User: A tyrosine stands out among the leucines on one helix of my target, galactoside O-acetyltransferase from Gammaproteobacteria. How does this minibinder sit against it?

Target: MDTLKYYTFILCGKKDARVARVLFNTCLISKRKRLNILRKAGLVVNYKTTIVEPFYFEQGNVNLTGRVFINANCVFLDAGKISIGNNTAIGPNVVLTTVTHPIHPEKRPKETICAPIHIGDNVWIGANSTILPGVSIGDNSVIAANSMVNTDVPPDTLYAGTPATLKNI

Starting binder: SLAALVMFLIKYLGLTSPERIKEAYRVVYADFNDDDDDDDDDEYDEALEEELDDFMKAYASNSEAGLAFFN

A model of the two together, with the target as the first chain:
Amino acid sequence: MDTLKYYTFILCGKKDARVARVLFNTCLISKRKRLNILRKAGLVVNYKTTIVEPFYFEQGNVNLTGRVFINANCVFLDAGKISIGNNTAIGPNVVLTTVTHPIHPEKRPKETICAPIHIGDNVWIGANSTILPGVSIGDNSVIAANSMVNTDVPPDTLYAGTPATLKNI
Amino acid sequence: SLAALVMFLIKYLGLTSPERIKEAYRVVYADFNDDDDDDDDDEYDEALEEELDDFMKAYASNSEAGLAFFN
């Protein structure tokens, strides 16, 4: 019974991102209970926030400020910290990855490169976009659908493409 | 009911300390009475505190009666 699984985890479970991720994505429970699962896992999340399942995260190293909207099928590789500001909307199938590996074959299996992602306030990230390690996206900016962002994005701009570049509108 | 669910959880999870039992009550209460955003979830709730006090008194009386019955 999904309600019993929820209370067992909240009241007696250890902080465990894998268990939390499974419960978040599979339990037929209220929005508030689902956000409490994420909080137990270590995410900082406000109850005004909406996260549409399925939602993948690895460690719970995610800080959502105020009201954030995250649409379905998003993947957060959060070995580094992911922070997202108030009123930001994330489209479906968006990947935020704080991890990568060296491109040289000799180093690739042995090394992990980790850098945080910061997304500001009132940002709109279009569907199917990928944000790479270490990227900061300034307030009020827009990432067009199907973009790959490998550089910092200044505030009040539109970036698009693979790789994403500044667009004039 | 809220009290019935809390009593079930206390038994099922083996909660024995008053603080753990209060925590269980508060968690269930918040989930039953979630009609607003989280701006209200840290606010003092007089109804909650009165109901919790009544629940803890009833629970303590049942525990004492149960122990007395078997002792």

Advisor: All structures and binding changes here are computed predictions, not experimental observations. That tyrosine is the target's Tyr7, and the binder's first two helices surround it with Leu5, Leu9, Val27 and Val28. Binder Phe8 and Tyr12 cover target Leu4, while binder Leu13, Glu23 and Ala24 meet target Leu11. Binder Asp31 hydrogen-bonds to target Tyr6 and Tyr7, and an acidic binder loop reaches target Arg32, Arg39 and Tyr47.

User: What happens with L9I+L15Q+D31S in the binder?

Advisor: It gives a predicted loss, so the starting design remains the current lead. The mutant has no reliable pose to inspect. Originally, binder Leu9 rests on target Tyr7, loop residue Leu15 grazes target Cys12, and Asp31 bonds to both target tyrosines. Serine may be too short to replace that aspartate, but any of the mutations could be responsible.

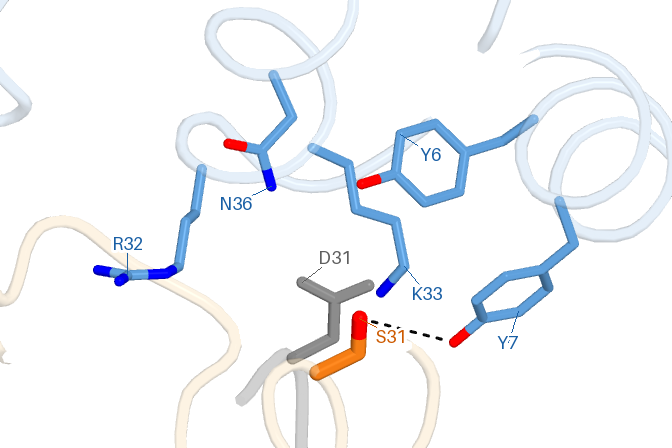
D31S near target Tyr6, Tyr7, Arg32, Lys33 and Asn36, with the old side chain gray, the new one orange and target residues blue. These views use one predicted model apiece and draw its polar contacts as dashes; some don't hold up in repeat predictions, and the text doesn't count them.

User: And L13I+A24Q+A30G?

Advisor: The predicted loss is large, again without a trustworthy pose. In the current lead, binder Leu13 covers target Thr8, Leu11 and Cys12, Ala24 lies against target Leu11, and Ala30 brushes target Arg32. Isoleucine's branching or glutamine's bulk could spoil the fit around Leu11, and glycine could loosen the second helix.

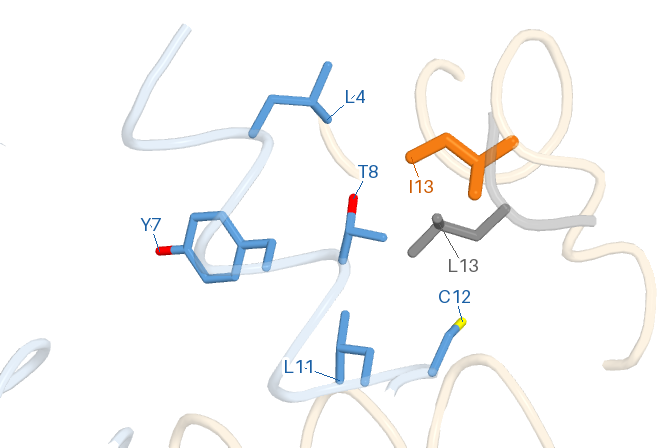
L13I laid onto the earlier pose, with target Leu4, Tyr7, Thr8, Leu11 and Cys12.

User: What about L5F?

Advisor: This is predicted to strengthen binding, and the mutant becomes the current lead. Binder position 5, in the first helix, contacts target Tyr7 before and after, but an aromatic ring probably offers the tyrosine a broader surface. Binder Asp31 also gains a salt bridge to target Arg32.

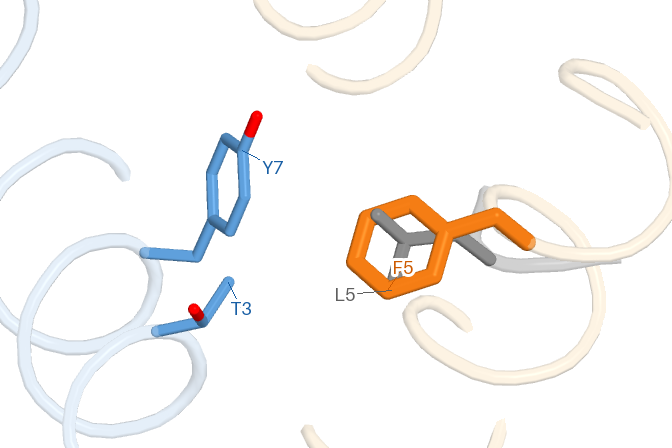
L5F beside target Thr3 and Tyr7.

User: Next is D35A+D36G+L67K.

Advisor: A predicted gain, and all three mutations are carried forward. In the binder's loop, Asp36 lies against target Arg32, whereas its glycine replacement only skims target Tyr47. Position 35 and position 67, in the fourth helix, have no lasting target contact either way. Less crowded negative charge and more flexibility may help the loop settle, though no single mutation can be credited.

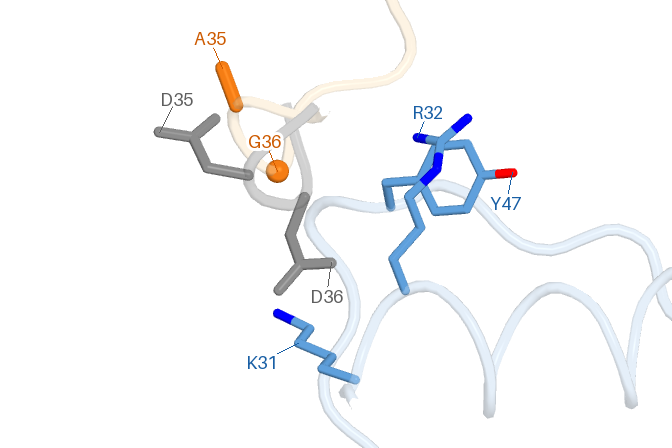
D36G and D35A near target Lys31, Arg32 and Tyr47.

User: How does V28A+F32Y+E46A fare?

Advisor: It is predicted to weaken binding greatly, so the current lead stays. Val28, in the binder's second helix, presses against target Tyr7, which alanine hardly reaches. Binder positions 32 and 46 make no stable contact before or after, making the smaller side chain at 28 the natural suspect.

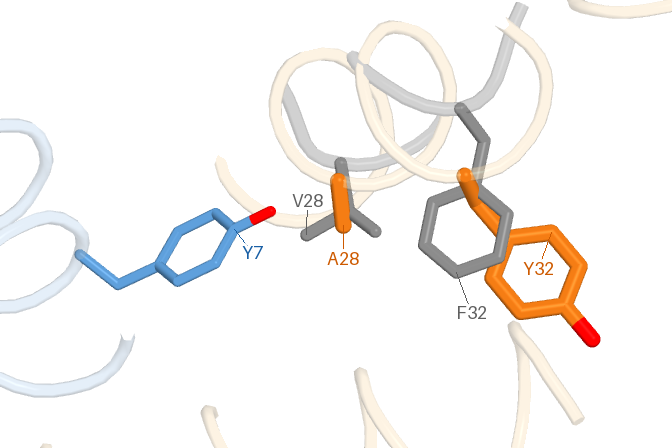
V28A and F32Y, with target Tyr7.

User: And just F32Y+E46A?

Advisor: That pair brings a predicted gain and joins the current lead. The positions lie in the binder's second and third helices, and neither engages the target, so contacts do not explain the gain. The comparison does single out V28A as the cause of the previous mutant's predicted loss.

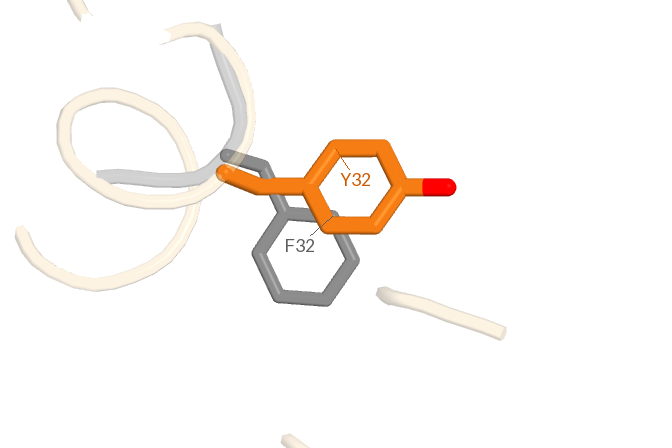
F32Y, with no target residue close enough to show.

User: What does I21V do?

Advisor: Binding is predicted to weaken, so Ile21 stays. Neither side chain holds the target from this spot in the second helix. However, binder Asp37 loses the hydrogen bonds it makes in the current lead to target Asn46 and the Tyr47 backbone. Removing a methyl group may alter the binder's own packing enough to shift the loop.

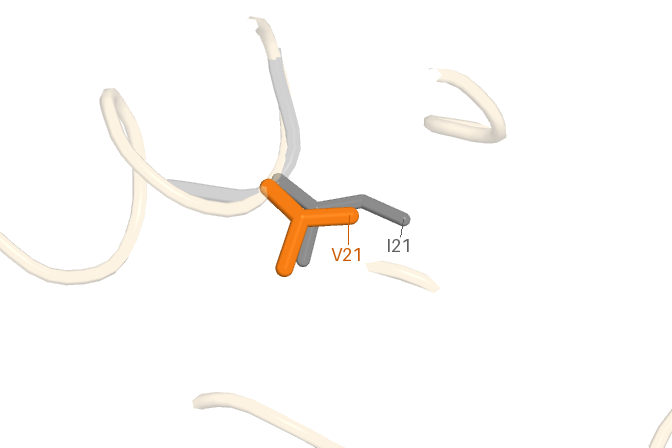
I21V, with no target residue within drawing range.

User: How about A4G+V28A+D39E?

Advisor: A large predicted loss. Binder Ala28 again scarcely meets target Tyr7, while position 4 in the first helix and position 39 in the loop stay uninvolved. Binder Asp31 gives up its bonds to target Tyr6, Arg32 and Asn36 and pairs with target Lys33. Binder Val27 picks up target Ile10, apparently without making up the difference.

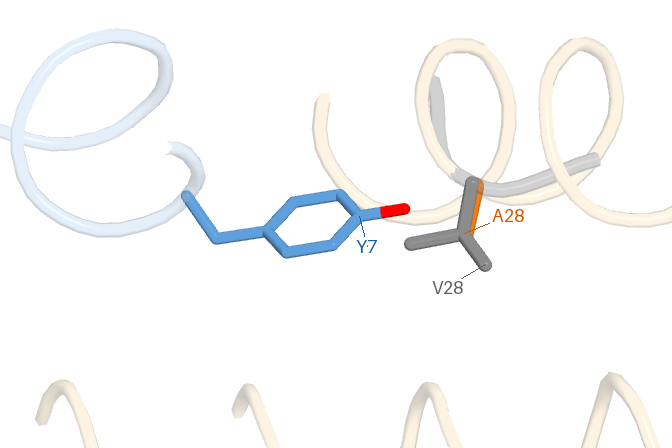
V28A next to target Tyr7.

User: What is the effect of Y25F?

Advisor: It is predicted to weaken binding sharply, although this second-helix position has no persistent target contact with either ring. Binder Asp37 lets go of target Arg39 and Asn46 and leans on target Lys48, and the backbone of binder Ala35 loses its hydrogen bond to target Arg32. The tyrosine hydroxyl may help organize the binder so that its loop lands properly.

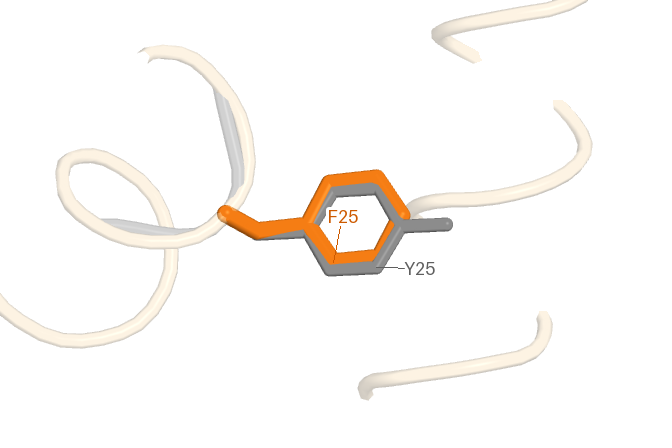
Y25F, with no target residue near enough to draw.

User: And V28A+N33H+F69L?

Advisor: The predicted loss is large. Binder position 28 loses most of its contact with target Tyr7, even as Val27 gains target Ile10. Binder positions 33 and 69, in the second and fourth helices, remain off the interface. V28A could account for the result, though the others may contribute.

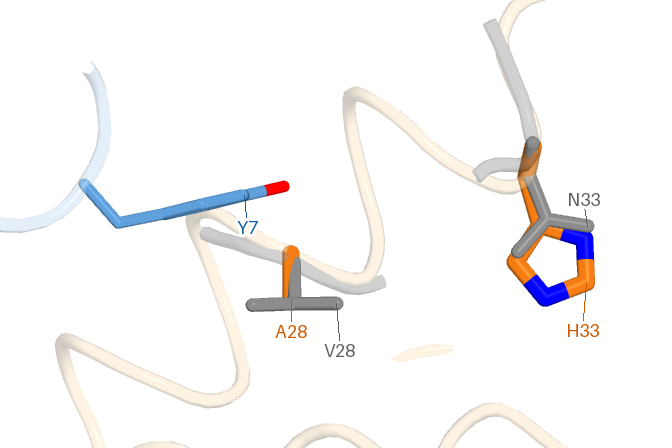
V28A and N33H, with target Tyr7.

User: What comes of V28A+D39E+Y44F?

Advisor: Binding is predicted to weaken a great deal. Here binder Ala28 does stay against target Tyr7, and the backbone of binder Ala30 gains a hydrogen bond to target Arg32. Binder positions 39 and 44, the latter in the third helix, form no stable contact. Touching the tyrosine seems insufficient, perhaps because alanine covers less of it than valine.

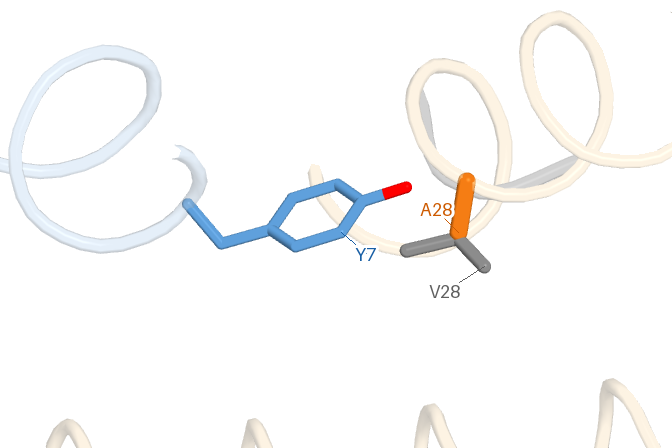
V28A facing target Tyr7.

User: How does T16K+A65Q+F70L compare?

Advisor: It comes out as a predicted loss. These binder positions, two in loops and one in the fourth helix, are off the interface before and after. Yet binder Asp39 takes over target Arg39 from Asp37 and also bonds to target Asn46. Binder Asp31 loses target Asn36, and Ala35 loses target Arg32. The effect looks indirect, and its source is unclear.

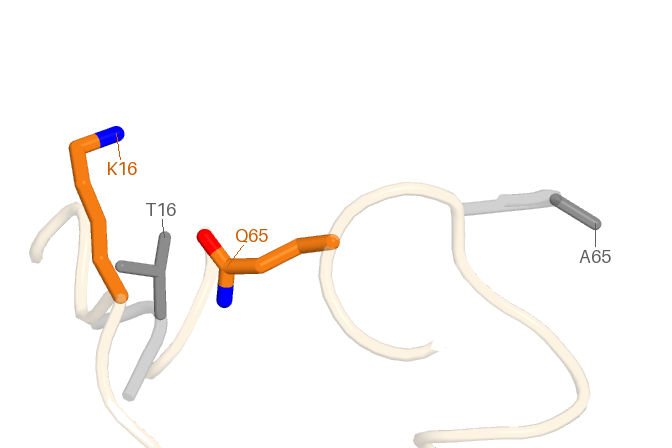
T16K and A65Q, with no target residue close enough to appear.

User: What about A30G+D31S+D37P?

Advisor: This mutant shows a large predicted loss. Binder Asp31 links target Tyr6, Tyr7, Arg32, Lys33 and Asn36, but serine keeps only the hydrogen bond to Tyr7. Binder Asp37 holds target Arg39, Asn46 and Tyr47, whereas proline just brushes Arg32 and Tyr47. Position 30 grazes target Arg32 either way. Removing two carboxylates from this basic, polar surface is the likely cause, though their shares cannot be separated.

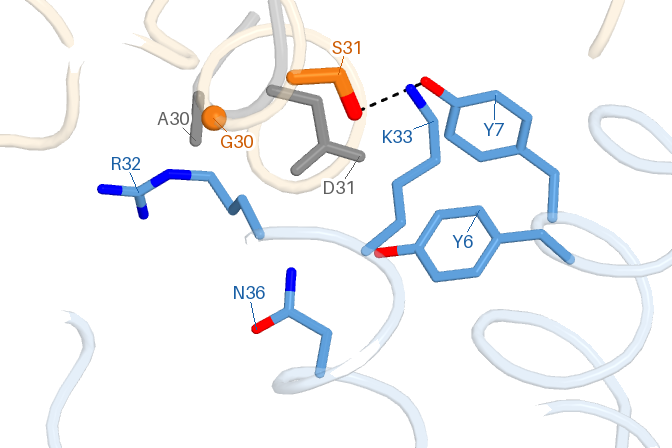
D31S and A30G near target Tyr6, Tyr7, Arg32, Lys33 and Asn36.

User: And V28A+D39E?

Advisor: The pair is predicted to weaken binding substantially. Binder Ala28 has little contact with target Tyr7, and Glu39 only skims target Tyr47. Binder Asp31 again trades target Tyr6, Arg32 and Asn36 for Lys33. New contacts from binder Val27 to target Ile10 and from the Gly36 backbone to target Arg32 do not appear to compensate.

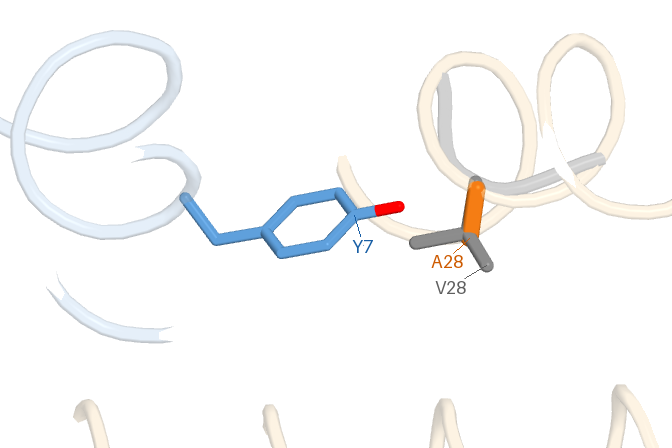
V28A alongside target Tyr7.

User: What does D39E+D54A give?

Advisor: A predicted loss. Unlike Asp39, binder Glu39 forms a salt bridge with target Arg39, rests on target Tyr47 and bonds to its backbone. But binder Asp37 loses target Arg39 and Asn46, and the Ala35 backbone releases target Arg32, which Asp34 now lies against. Binder position 54, in the third helix, stays uninvolved. The longer acid seems to displace a useful neighbor.

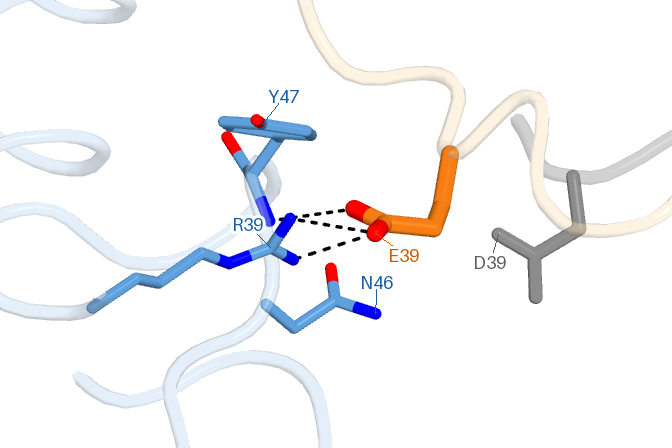
D39E with target Arg39, Asn46 and Tyr47, the old binder laid onto the new pose.

User: How about D45Q?

Advisor: Predicted binding is essentially unchanged, and the current lead keeps Asp45. Neither residue engages the target from this position in the third helix, so its charge appears to matter little.

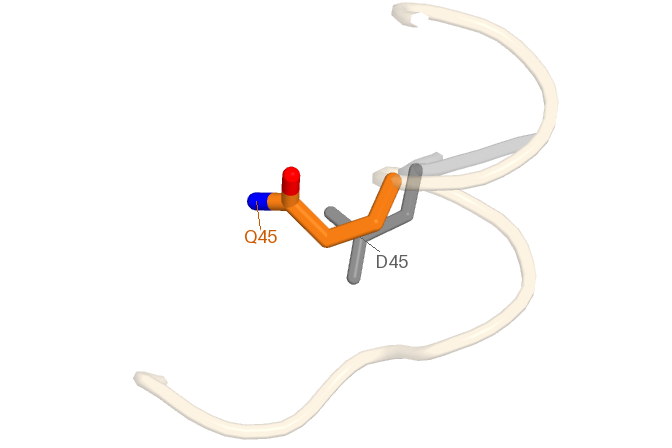
D45Q, with no target residue nearby to draw.

User: And Y12M+D37H?

Advisor: Together they bring a large predicted loss. In the first helix, binder Met12 still meets target Leu4 as tyrosine does, although binder Phe8 loses that contact. His37 keeps none of the aspartate's hold on target Arg39, Asn46 and Tyr47, and binder Asp31 loses target Lys33 and Asn36. Histidine lacks the negative charge that suits the arginine, but Y12M may share the blame.

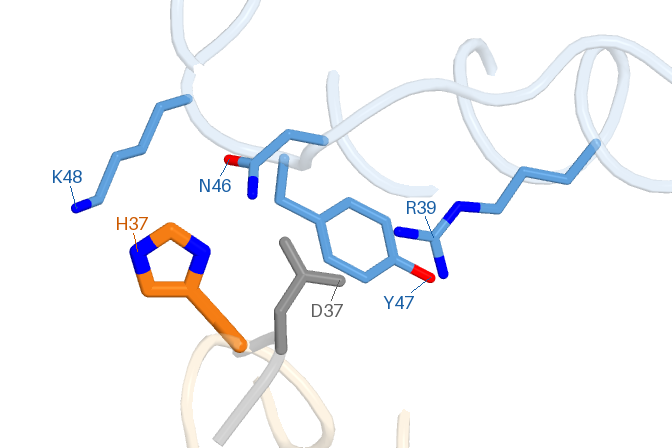
D37H near target Arg39, Asn46, Tyr47 and Lys48.

User: What happens with L9T+D34E?

Advisor: Binding is predicted to weaken considerably. Binder Leu9 sits against target Tyr7, while the shorter, polar threonine only grazes Leu4, Tyr7 and Leu11. Binder Glu23 also comes away from target Leu11. Loop position 34 touches target Arg32 lightly with either acid, so poorer hydrophobic packing is the likelier explanation.

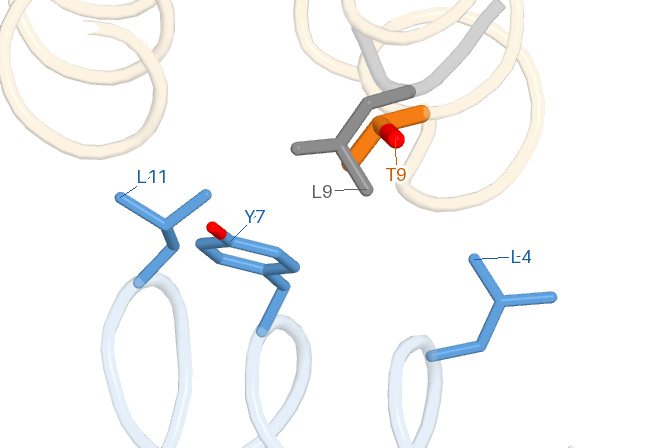
L9T among target Leu4, Tyr7 and Leu11.

User: And D39E alone?

Advisor: It is a predicted loss, so the current lead stands. Binder Glu39 gains a salt bridge to target Arg39, contact with Asn46 and Tyr47, and a hydrogen bond to the Tyr47 backbone. Meanwhile binder Asp37 shifts from target Arg39 and Asn46 toward Lys48, and Ala35 loses target Arg32. The new contacts seem to cost better ones. The predicted loss is smaller than with V28A+D39E, again implicating V28A.

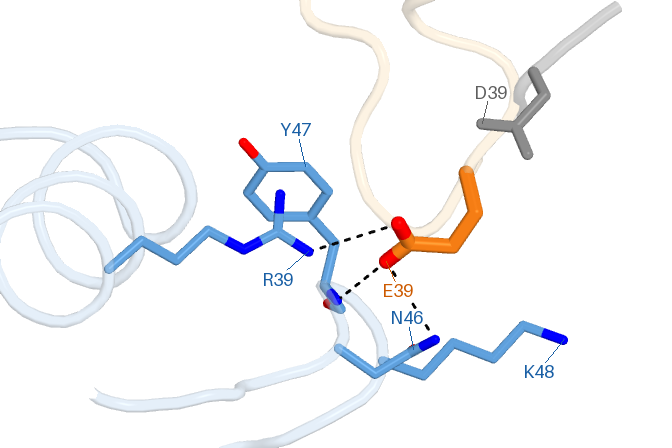
D39E with target Arg39, Asn46, Tyr47 and Lys48, the old binder superposed on the new pose.

User: Which design is best overall?

Advisor: The one carrying L5F+F32Y+D35A+D36G+E46A+L67K. It shows a large predicted gain over the start, and its interface is modelled with confidence.

Final binder: SLAAFVMFLIKYLGLTSPERIKEAYRVVYADYNDAGDDDDDDEYDAALEEELDDFMKAYASNSEAGKAFFN

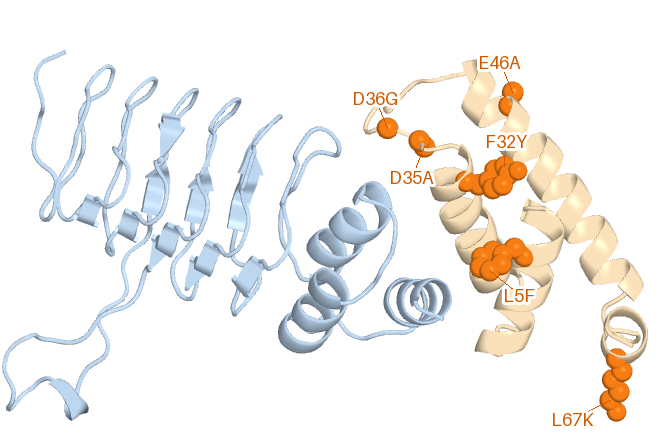
The final complex, with the target pale blue, the binder pale orange and side chains that differ from the start as orange spheres.

User: What does this target want from a binder?

Advisor: The predictions favor a well-filled hydrophobic surface around target Tyr7, built from binder Phe5, Leu9, Val27 and Val28. Phenylalanine is preferred to leucine at 5, and valine to alanine at 28. Alongside, binder Phe8 and Tyr12 cover target Leu4, while Leu13, Glu23 and Ala24 enclose target Leu11 and Arg20 bonds to its backbone.

On the polar side, they favor well-placed aspartates: binder Asp31 among target Tyr6, Tyr7, Arg32, Lys33 and Asn36, and binder Asp37 against target Arg39, Asn46 and Tyr47. Both are replaced only alongside other mutations, so their individual worth is inferred. Small, uncharged residues suit the loop at 35 and 36, where the Ala35 backbone bonds to target Arg32.

The predictions argue against smaller or more polar side chains around target Tyr7, removing either key aspartate, or placing a competing glutamate at binder position 39. They also favor keeping binder Ile21 and Tyr25, which make no lasting target contact but appear to keep the loop in position.